The target is a bacterial protein of the PqqD family, or possibly one domain of it. Its binding site combines helical surfaces, a strand and loops, mixing hydrophobic and charged side chains.

Target sequence: MFRKKENEKALSRREIIDQWLELFPFRQMDYESGDDDRITVLVPHPENWLTRKLLPKPKHPAQKIRLDEIGSFVWRHFDGKHSINTICEKLDEKFGKRVESSRERTVIFAQQLYKNSYIKVFSKKNSDQSTAEDPAGDL

Starting nanobody: QVQLQESGGGLVQAGGSLRLSCAASGNTFENEVMGWYRQAPGKEREFVAAIILEWGREYADSVKGRFTISRDNAKNTVYLQMNSLKPEDTAVYYCASVNLDYWGQGTQVTVSS

In silico complex, binder last:
């Protein structure tokens, strides 16, 4: 079915961003709150039954991804109750000039997390939950 | 379709500094979680650092406080600033996506006593 994808019009960068702005991201990983409202995301090392029994155990039981102040604020709002557009409004309000191009950057951040399964994205608030989305196109 | 090219390696005395660069060509660099890995002679490749946009960073315990990862999406480039270098940092350093779909050919870093 490779030709079918080539026959459809590819979304522009702006169109991809606009689609993502309407999505409601929801965290799929545990995390720790630290000093100064900083978040550390806890990502399990990949394991399966065979690798656990036959290979040395990983040196660290989970990867720890430390988010800065802005990333931590965004992550806290990945609760399924806020669209990415709403999160960006809150970002602009709280941080002002410290976050330039908030919409583009937040969409890219969400795409990176989604690609690694750290979040899922939904078309409606979690109180109106539908099936998780699989948005088309990468930036 | 992403091609990665590392640069900035070389010979440096212990305690010194180097900055590695990873230039990417092609699309999709912007939406990749990028990182640095290294391999010393006779050892397995190990994780060094990763960056999510510019808002999230992860470091191996052995380099925390000494190395800083950064990225400039406008230039499609990821950097690794290495300070307070030690002989045990001697390795070939590779830029790669975190899921290892893309990686560069490596740049040699040699730290002399």
């Amino acid at each position: 079915m490779f030709r079918k994808k080539e026959n459809e019009k590819a979304l522009s960068r702006r169109e991809i961003i606009d689609q993502w702005l309407e999505l409601f991201p929801f965290r799929q990983m545990d995390y720790e709150s630290g000093d100064d409202d900083r978040i550390t995301v806890l990502v399990p090392h990949p394991e399966n039954w065979l690798t656990r029994k036959l290979l040395p155990k990983p040196k660290h039981p989970a990867q720890k991804i430390r988010l800065d102040e802005i990333g931590s604020f965004v992550w806290r709002h990945f609760d399924g109750k806020h669209s990415i557009n709403t999160i960006c409004e809150k970002l602009d309000e709280k941080f002002g000039k410290r976050v330039e191009s908030s919409r583009e950057r937040t969409v890219i951040f969400a795409q990176q997390l989604y690609k690694n399964s750290y979040i899922k994205v939904f078309s409606k608030k979690n109180s109106d939950q539908s099936t998780a989305e699989d948005p088309a196109g990468d930036l | 379709q992403v091609q990665l090219q590392e640069s900035g390696g070389g010979l440096v005395q212990a305690g010194g500094s180097l900055r590695l660069s990873c230039a990417a060509s092609g699309n999709t660099f912007e939406n990749e979680v990028m990182g640095w890995y290294r391999q010393a002679p006779g050892k397995e490749r190990e994780f060094v650092a990763a960056i999510i946009l510019e808002w999230g960073r992860e470091y191996a315990d052995s380099v925390k406080g000494r190395f800083t990862i950064s990225r400039d999406n406008a230039k499609n480039t990821v950097y690794l600033q290495m300070n307070s270098l030690k002989p045990e940092d001697t390795a070939v350093y590779y830029c790669a996506s975190v899921n290892l779909d893309y990686w560069g050919q490596g740049t040699q870093v040699t730290v002399s006593s």

Numbering is sequential along each chain, with no antibody scheme. All structures and binding effects here are inferred by computation, not observed.

The binder's CDR1 loop starts out against target R13, Q112, K115 and the tail around D138. CDR2 runs along the target strand near I65 and reaches F109. Each candidate is one mutation of the running best and is compared with it.

## Isoleucine 52

After I to N at position 52, does the binder attach better than before?

Prediction: No, it attaches far less well. In CDR2, the isoleucine packs against target I65, F109, Q112 and L113, whereas asparagine yields no reliable pose. A polar amide probably suits this largely oily patch poorly. We keep the starting design.

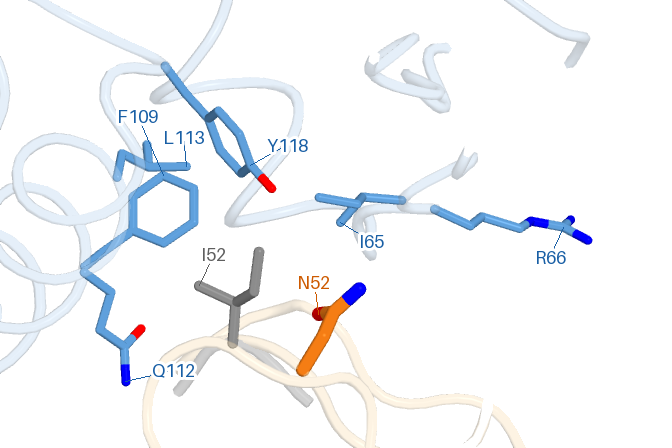
I to N at position 52 among target I65, F109, Q112 and L113, with the old side chain gray, the new one orange and the target's residues blue. Here and below, any dashes link polar atoms that lie close in one sampled model; some don't hold up in repeat predictions, and the text doesn't count them.

## Tryptophan 55

Does W to I at position 55 reduce binding?

Prediction: Yes, sharply. This CDR2 tryptophan lies against target D68, I70, G71, R105, T106 and F109, and forms a backbone hydrogen bond with D68. With isoleucine, the binder cannot be placed with confidence, suggesting that hydrophobicity alone is insufficient. Tryptophan stays.

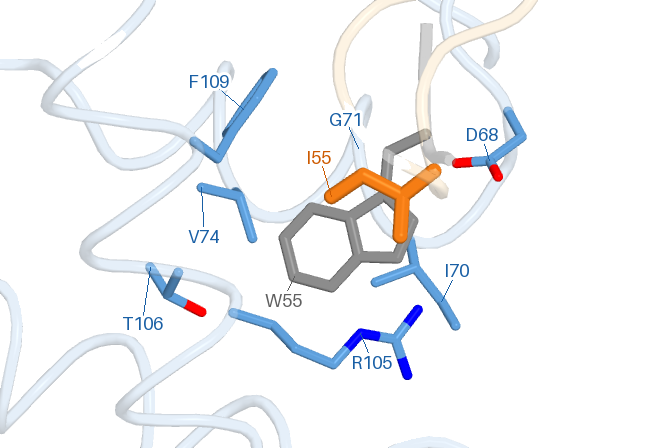
W to I at position 55, with target I70, G71 and F109.

## A charge at 55

What happens to binding with W to R at position 55?

Prediction: It likely goes down. The tryptophan's pocket contacts give way to an uncertain pose. Arginine is long and has a flat tip, but its charge may be unwelcome among the nonpolar surfaces there. We discard it.

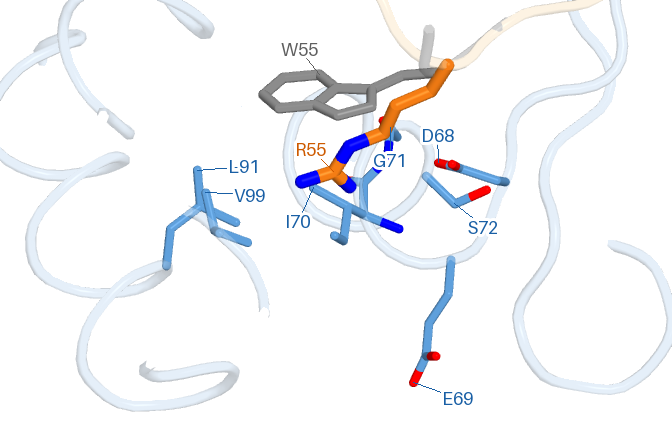
W to R at position 55, laid onto the earlier pose, with target D68, I70 and L91.

## An amide at 55

Does W to N at position 55 reduce affinity?

Prediction: Yes, affinity seems to fall steeply, and again no dependable pose emerges. Small, polar asparagine presumably cannot cover the surface from target I70 to F109 as the rings do. The starting design remains the running best.

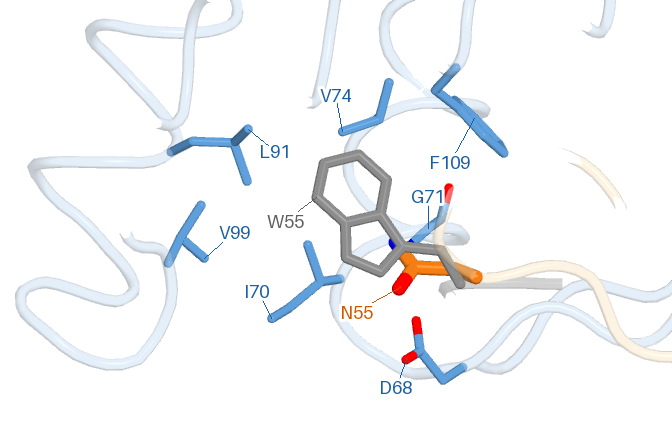
W to N at position 55, laid onto the earlier pose, with target I70, V74 and F109.

## Arginine 57

With R to V at position 57, should we expect to keep, gain or lose binding?

Prediction: A large gain is likely. Both residues pair their CDR2 backbone with that of target R66. Elsewhere, binder N31 gains a hydrogen bond to target K115, and binder L53 now packs against target I108. Valine favors strand geometry and removes a positive charge near R66, and either could help. This becomes the running best.

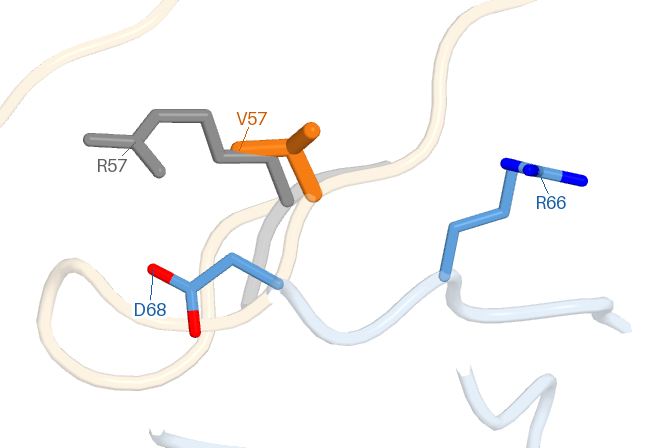
R to V at position 57, with target R66 and D68.

## Aspartate 101

After D to P at position 101, does the binder attach better?

Prediction: No, about as before. In CDR3, aspartate only grazes target R52, while proline rests against target W49. Binder V98 and N99 also gain hydrogen bonds, to target W49 and K115 respectively. These additions bring no clear benefit, so aspartate stays.

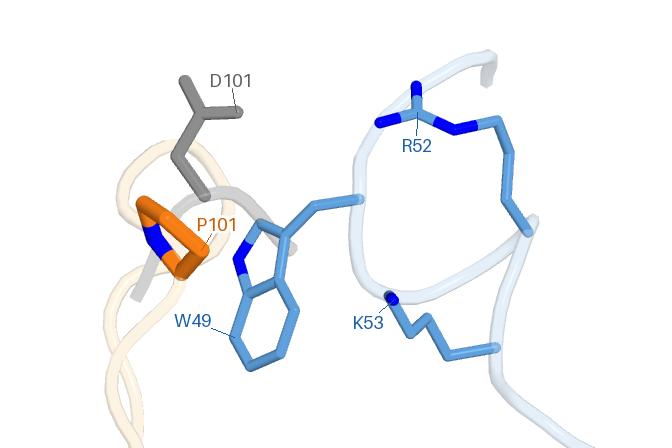
D to P at position 101, with target W49, R52 and K53.

## Glutamate 32

Does E to Q at position 32 reduce binding?

Prediction: Yes, greatly. This CDR1 glutamate forms a salt bridge with target K115, while glutamine finds no steady partner. The pose shifts, and binder N31 loses its bond to K115 too. Since the two side chains are similar in size, charge is probably what matters. We keep glutamate.

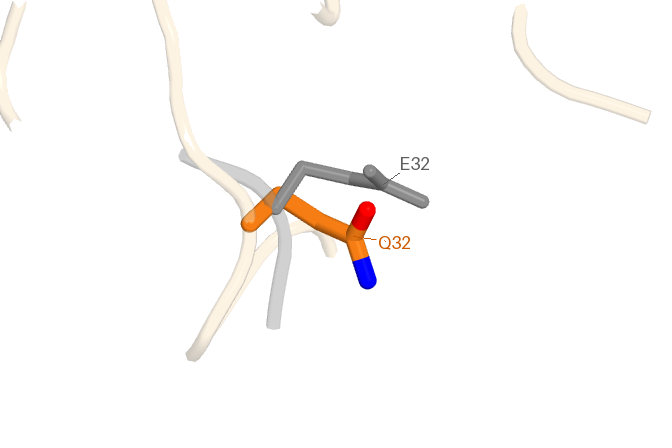
E to Q at position 32, with the old binder laid onto the new pose and no target residues drawn.

## Leucine 100

What happens to binding with L to D at position 100?

Prediction: It likely goes up. Yet the CDR3 leucine packs against target W49, aspartate makes no lasting contact, and binder N31 loses its bond to target K115. The contacts do not explain the gain. This candidate, which retains V57, becomes the running best.

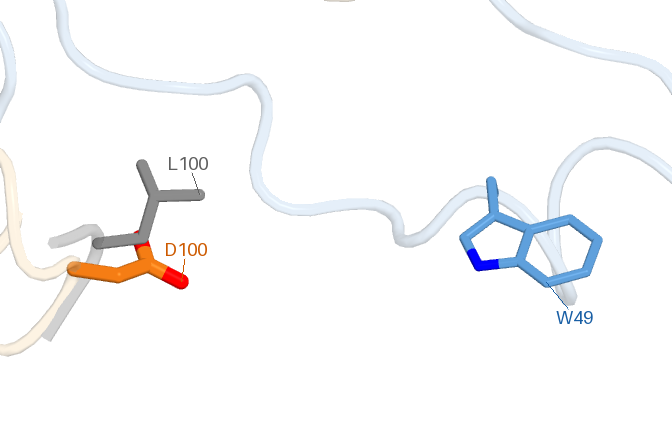
L to D at position 100, with target W49.

## A shorter side chain at 52

Does I to V at position 52 reduce affinity?

Prediction: No, affinity seems steady. Valine still packs against target I65 and F109, though it no longer reaches Q112 and L113. Set beside the asparagine result, this suggests that nonpolar character matters more than full reach. With no clear gain, isoleucine stays.

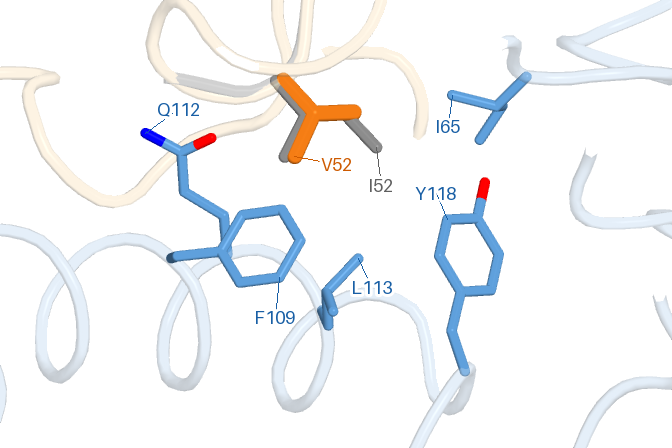
I to V at position 52, with target I65, F109, Q112 and L113.

## Valine 98

With V to D at position 98, should we expect to keep, gain or lose binding?

Prediction: A large loss is likely. In CDR3, valine only brushes target N116 and Y118. Aspartate packs against target W49 and forms a salt bridge with target R52, but the pose shifts. Despite other new contacts, binder E30, V33 and I52 lose their respective contacts with target Q112, N116 and L113. The new bridge may come at the main interface's expense. We keep valine.

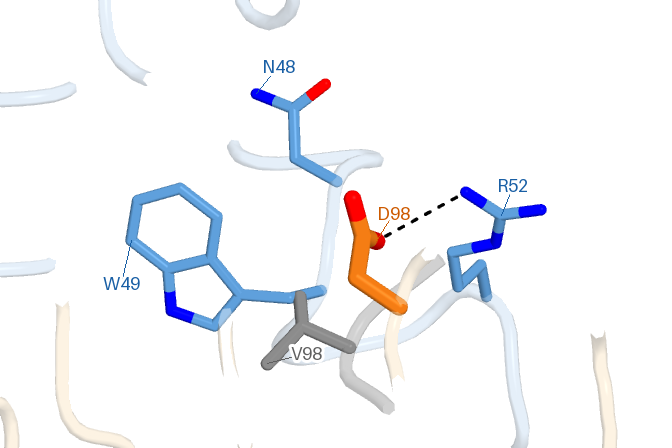
V to D at position 98, with the old binder laid onto the new pose, and target N48, W49 and R52.

## Leucine 53

After L to I at position 53, does the binder attach better?

Prediction: No, it attaches less well. Both residues pack from CDR2 against target R105, I108 and F109, with a backbone hydrogen bond to Q112. Isoleucine even adds packing against Q112, so the contacts leave the loss unexplained. Perhaps branching nearer the backbone strains the loop. Leucine stays.

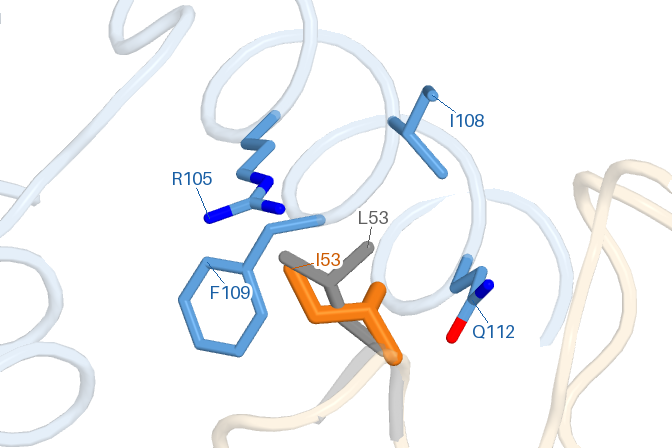
L to I at position 53, with target R105, I108, F109 and Q112.

## Glutamate 54

Does E to D at position 54 reduce binding?

Prediction: No, binding holds. The shorter acid preserves this CDR2 position's salt bridge with target R105, whose flexible side chain can probably accommodate either length. The running best is unchanged.

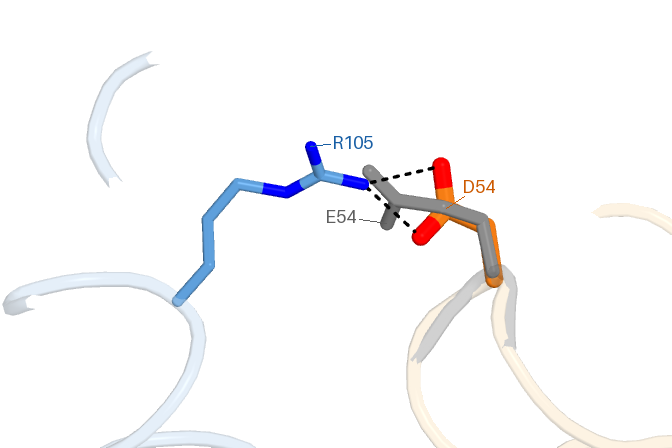
E to D at position 54, with target R105.

## Valine 57

What happens to binding with V to I at position 57?

Prediction: It likely stays put. The backbone pairing with target R66 persists, while binder E58 moves a hydrogen bond from the backbone of target K64 to that of R66. Both residues are uncharged and favor strands, which may make them interchangeable. We keep valine.

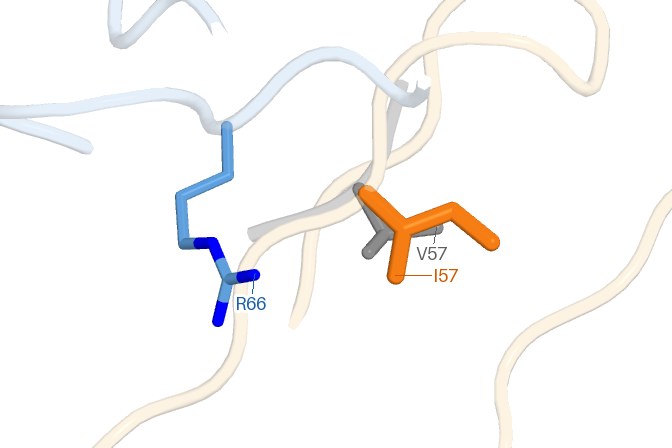
V to I at position 57, with target R66.

## Asparagine 99

Does N to D at position 99 reduce affinity?

Prediction: Yes, affinity seems to drop sharply. In CDR3, asparagine sits at the fringe of target K115 and N116. Aspartate gains a hydrogen bond to N116, and binder N31 gains one to target Q112. However, binder E32 loses its salt bridge with K115, and binder V33 and E58 lose contacts too. The broken bridge is a plausible cause, echoing the glutamine at 32. Asparagine stays.

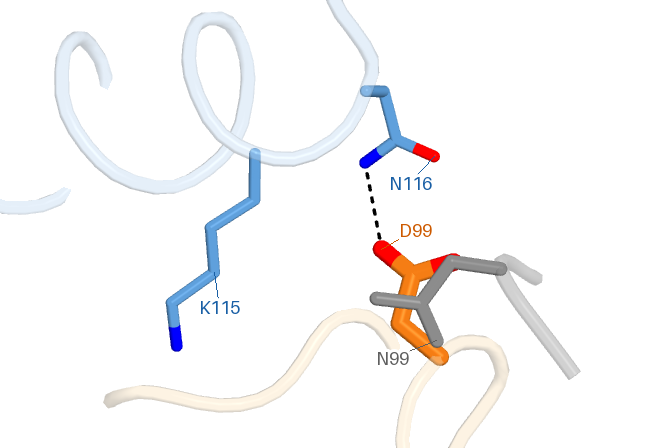
N to D at position 99, with target K115 and N116.

## Methionine at 55

With W to M at position 55, should we expect to keep, gain or lose binding?

Prediction: A large loss is likely. In the running best, tryptophan also reaches target V74, whereas methionine gives no trustworthy pose. All the replacements tried here lack its broad, rigid rings, which the pocket apparently needs. We keep tryptophan.

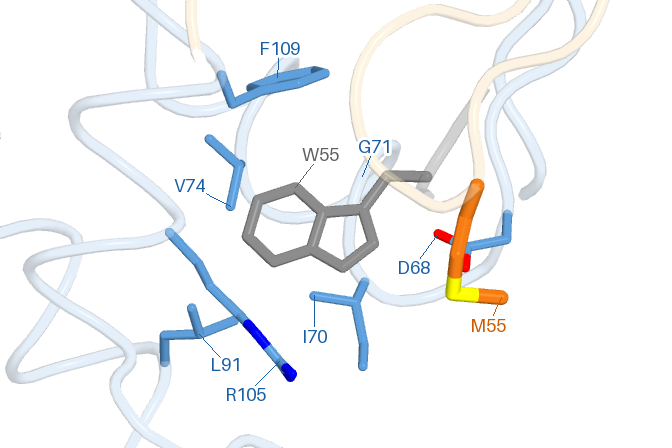
W to M at position 55, laid onto the earlier pose, with target I70, V74 and F109.

## What this target wants

The overall best carries R to V at position 57 and L to D at position 100. It is predicted to bind far better than the start, with a confidently modelled interface.

Final sequence: QVQLQESGGGLVQAGGSLRLSCAASGNTFENEVMGWYRQAPGKEREFVAAIILEWGVEYADSVKGRFTISRDNAKNTVYLQMNSLKPEDTAVYYCASVNDDYWGQGTQVTVSS

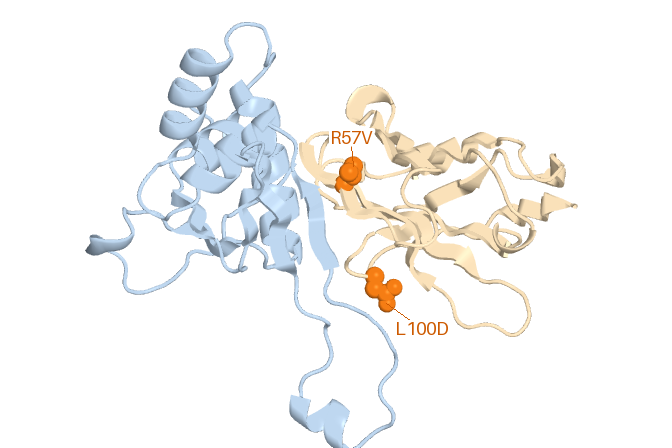
The final complex, with the target pale blue, the binder pale orange and the side chains that differ from the start as orange spheres.

The predictions favor a hydrophobic CDR2 core around target F109: tryptophan at binder position 55, isoleucine or valine at 52, and leucine over isoleucine at 53. At 57, they favor valine or isoleucine over arginine, with the backbone paired to target R66.

Around that core, they favor acids facing the target's positive charges: glutamate at 32 for K115, and either acid at 54 for R105. Binder E30 also pairs with target R13, though no candidate tests it.

In CDR3, aspartate is favored over leucine at 100, for unclear reasons. The predictions argue against aspartate at 98 or 99, asparagine at 52, removing the charge at 32 and giving up the tryptophan at 55.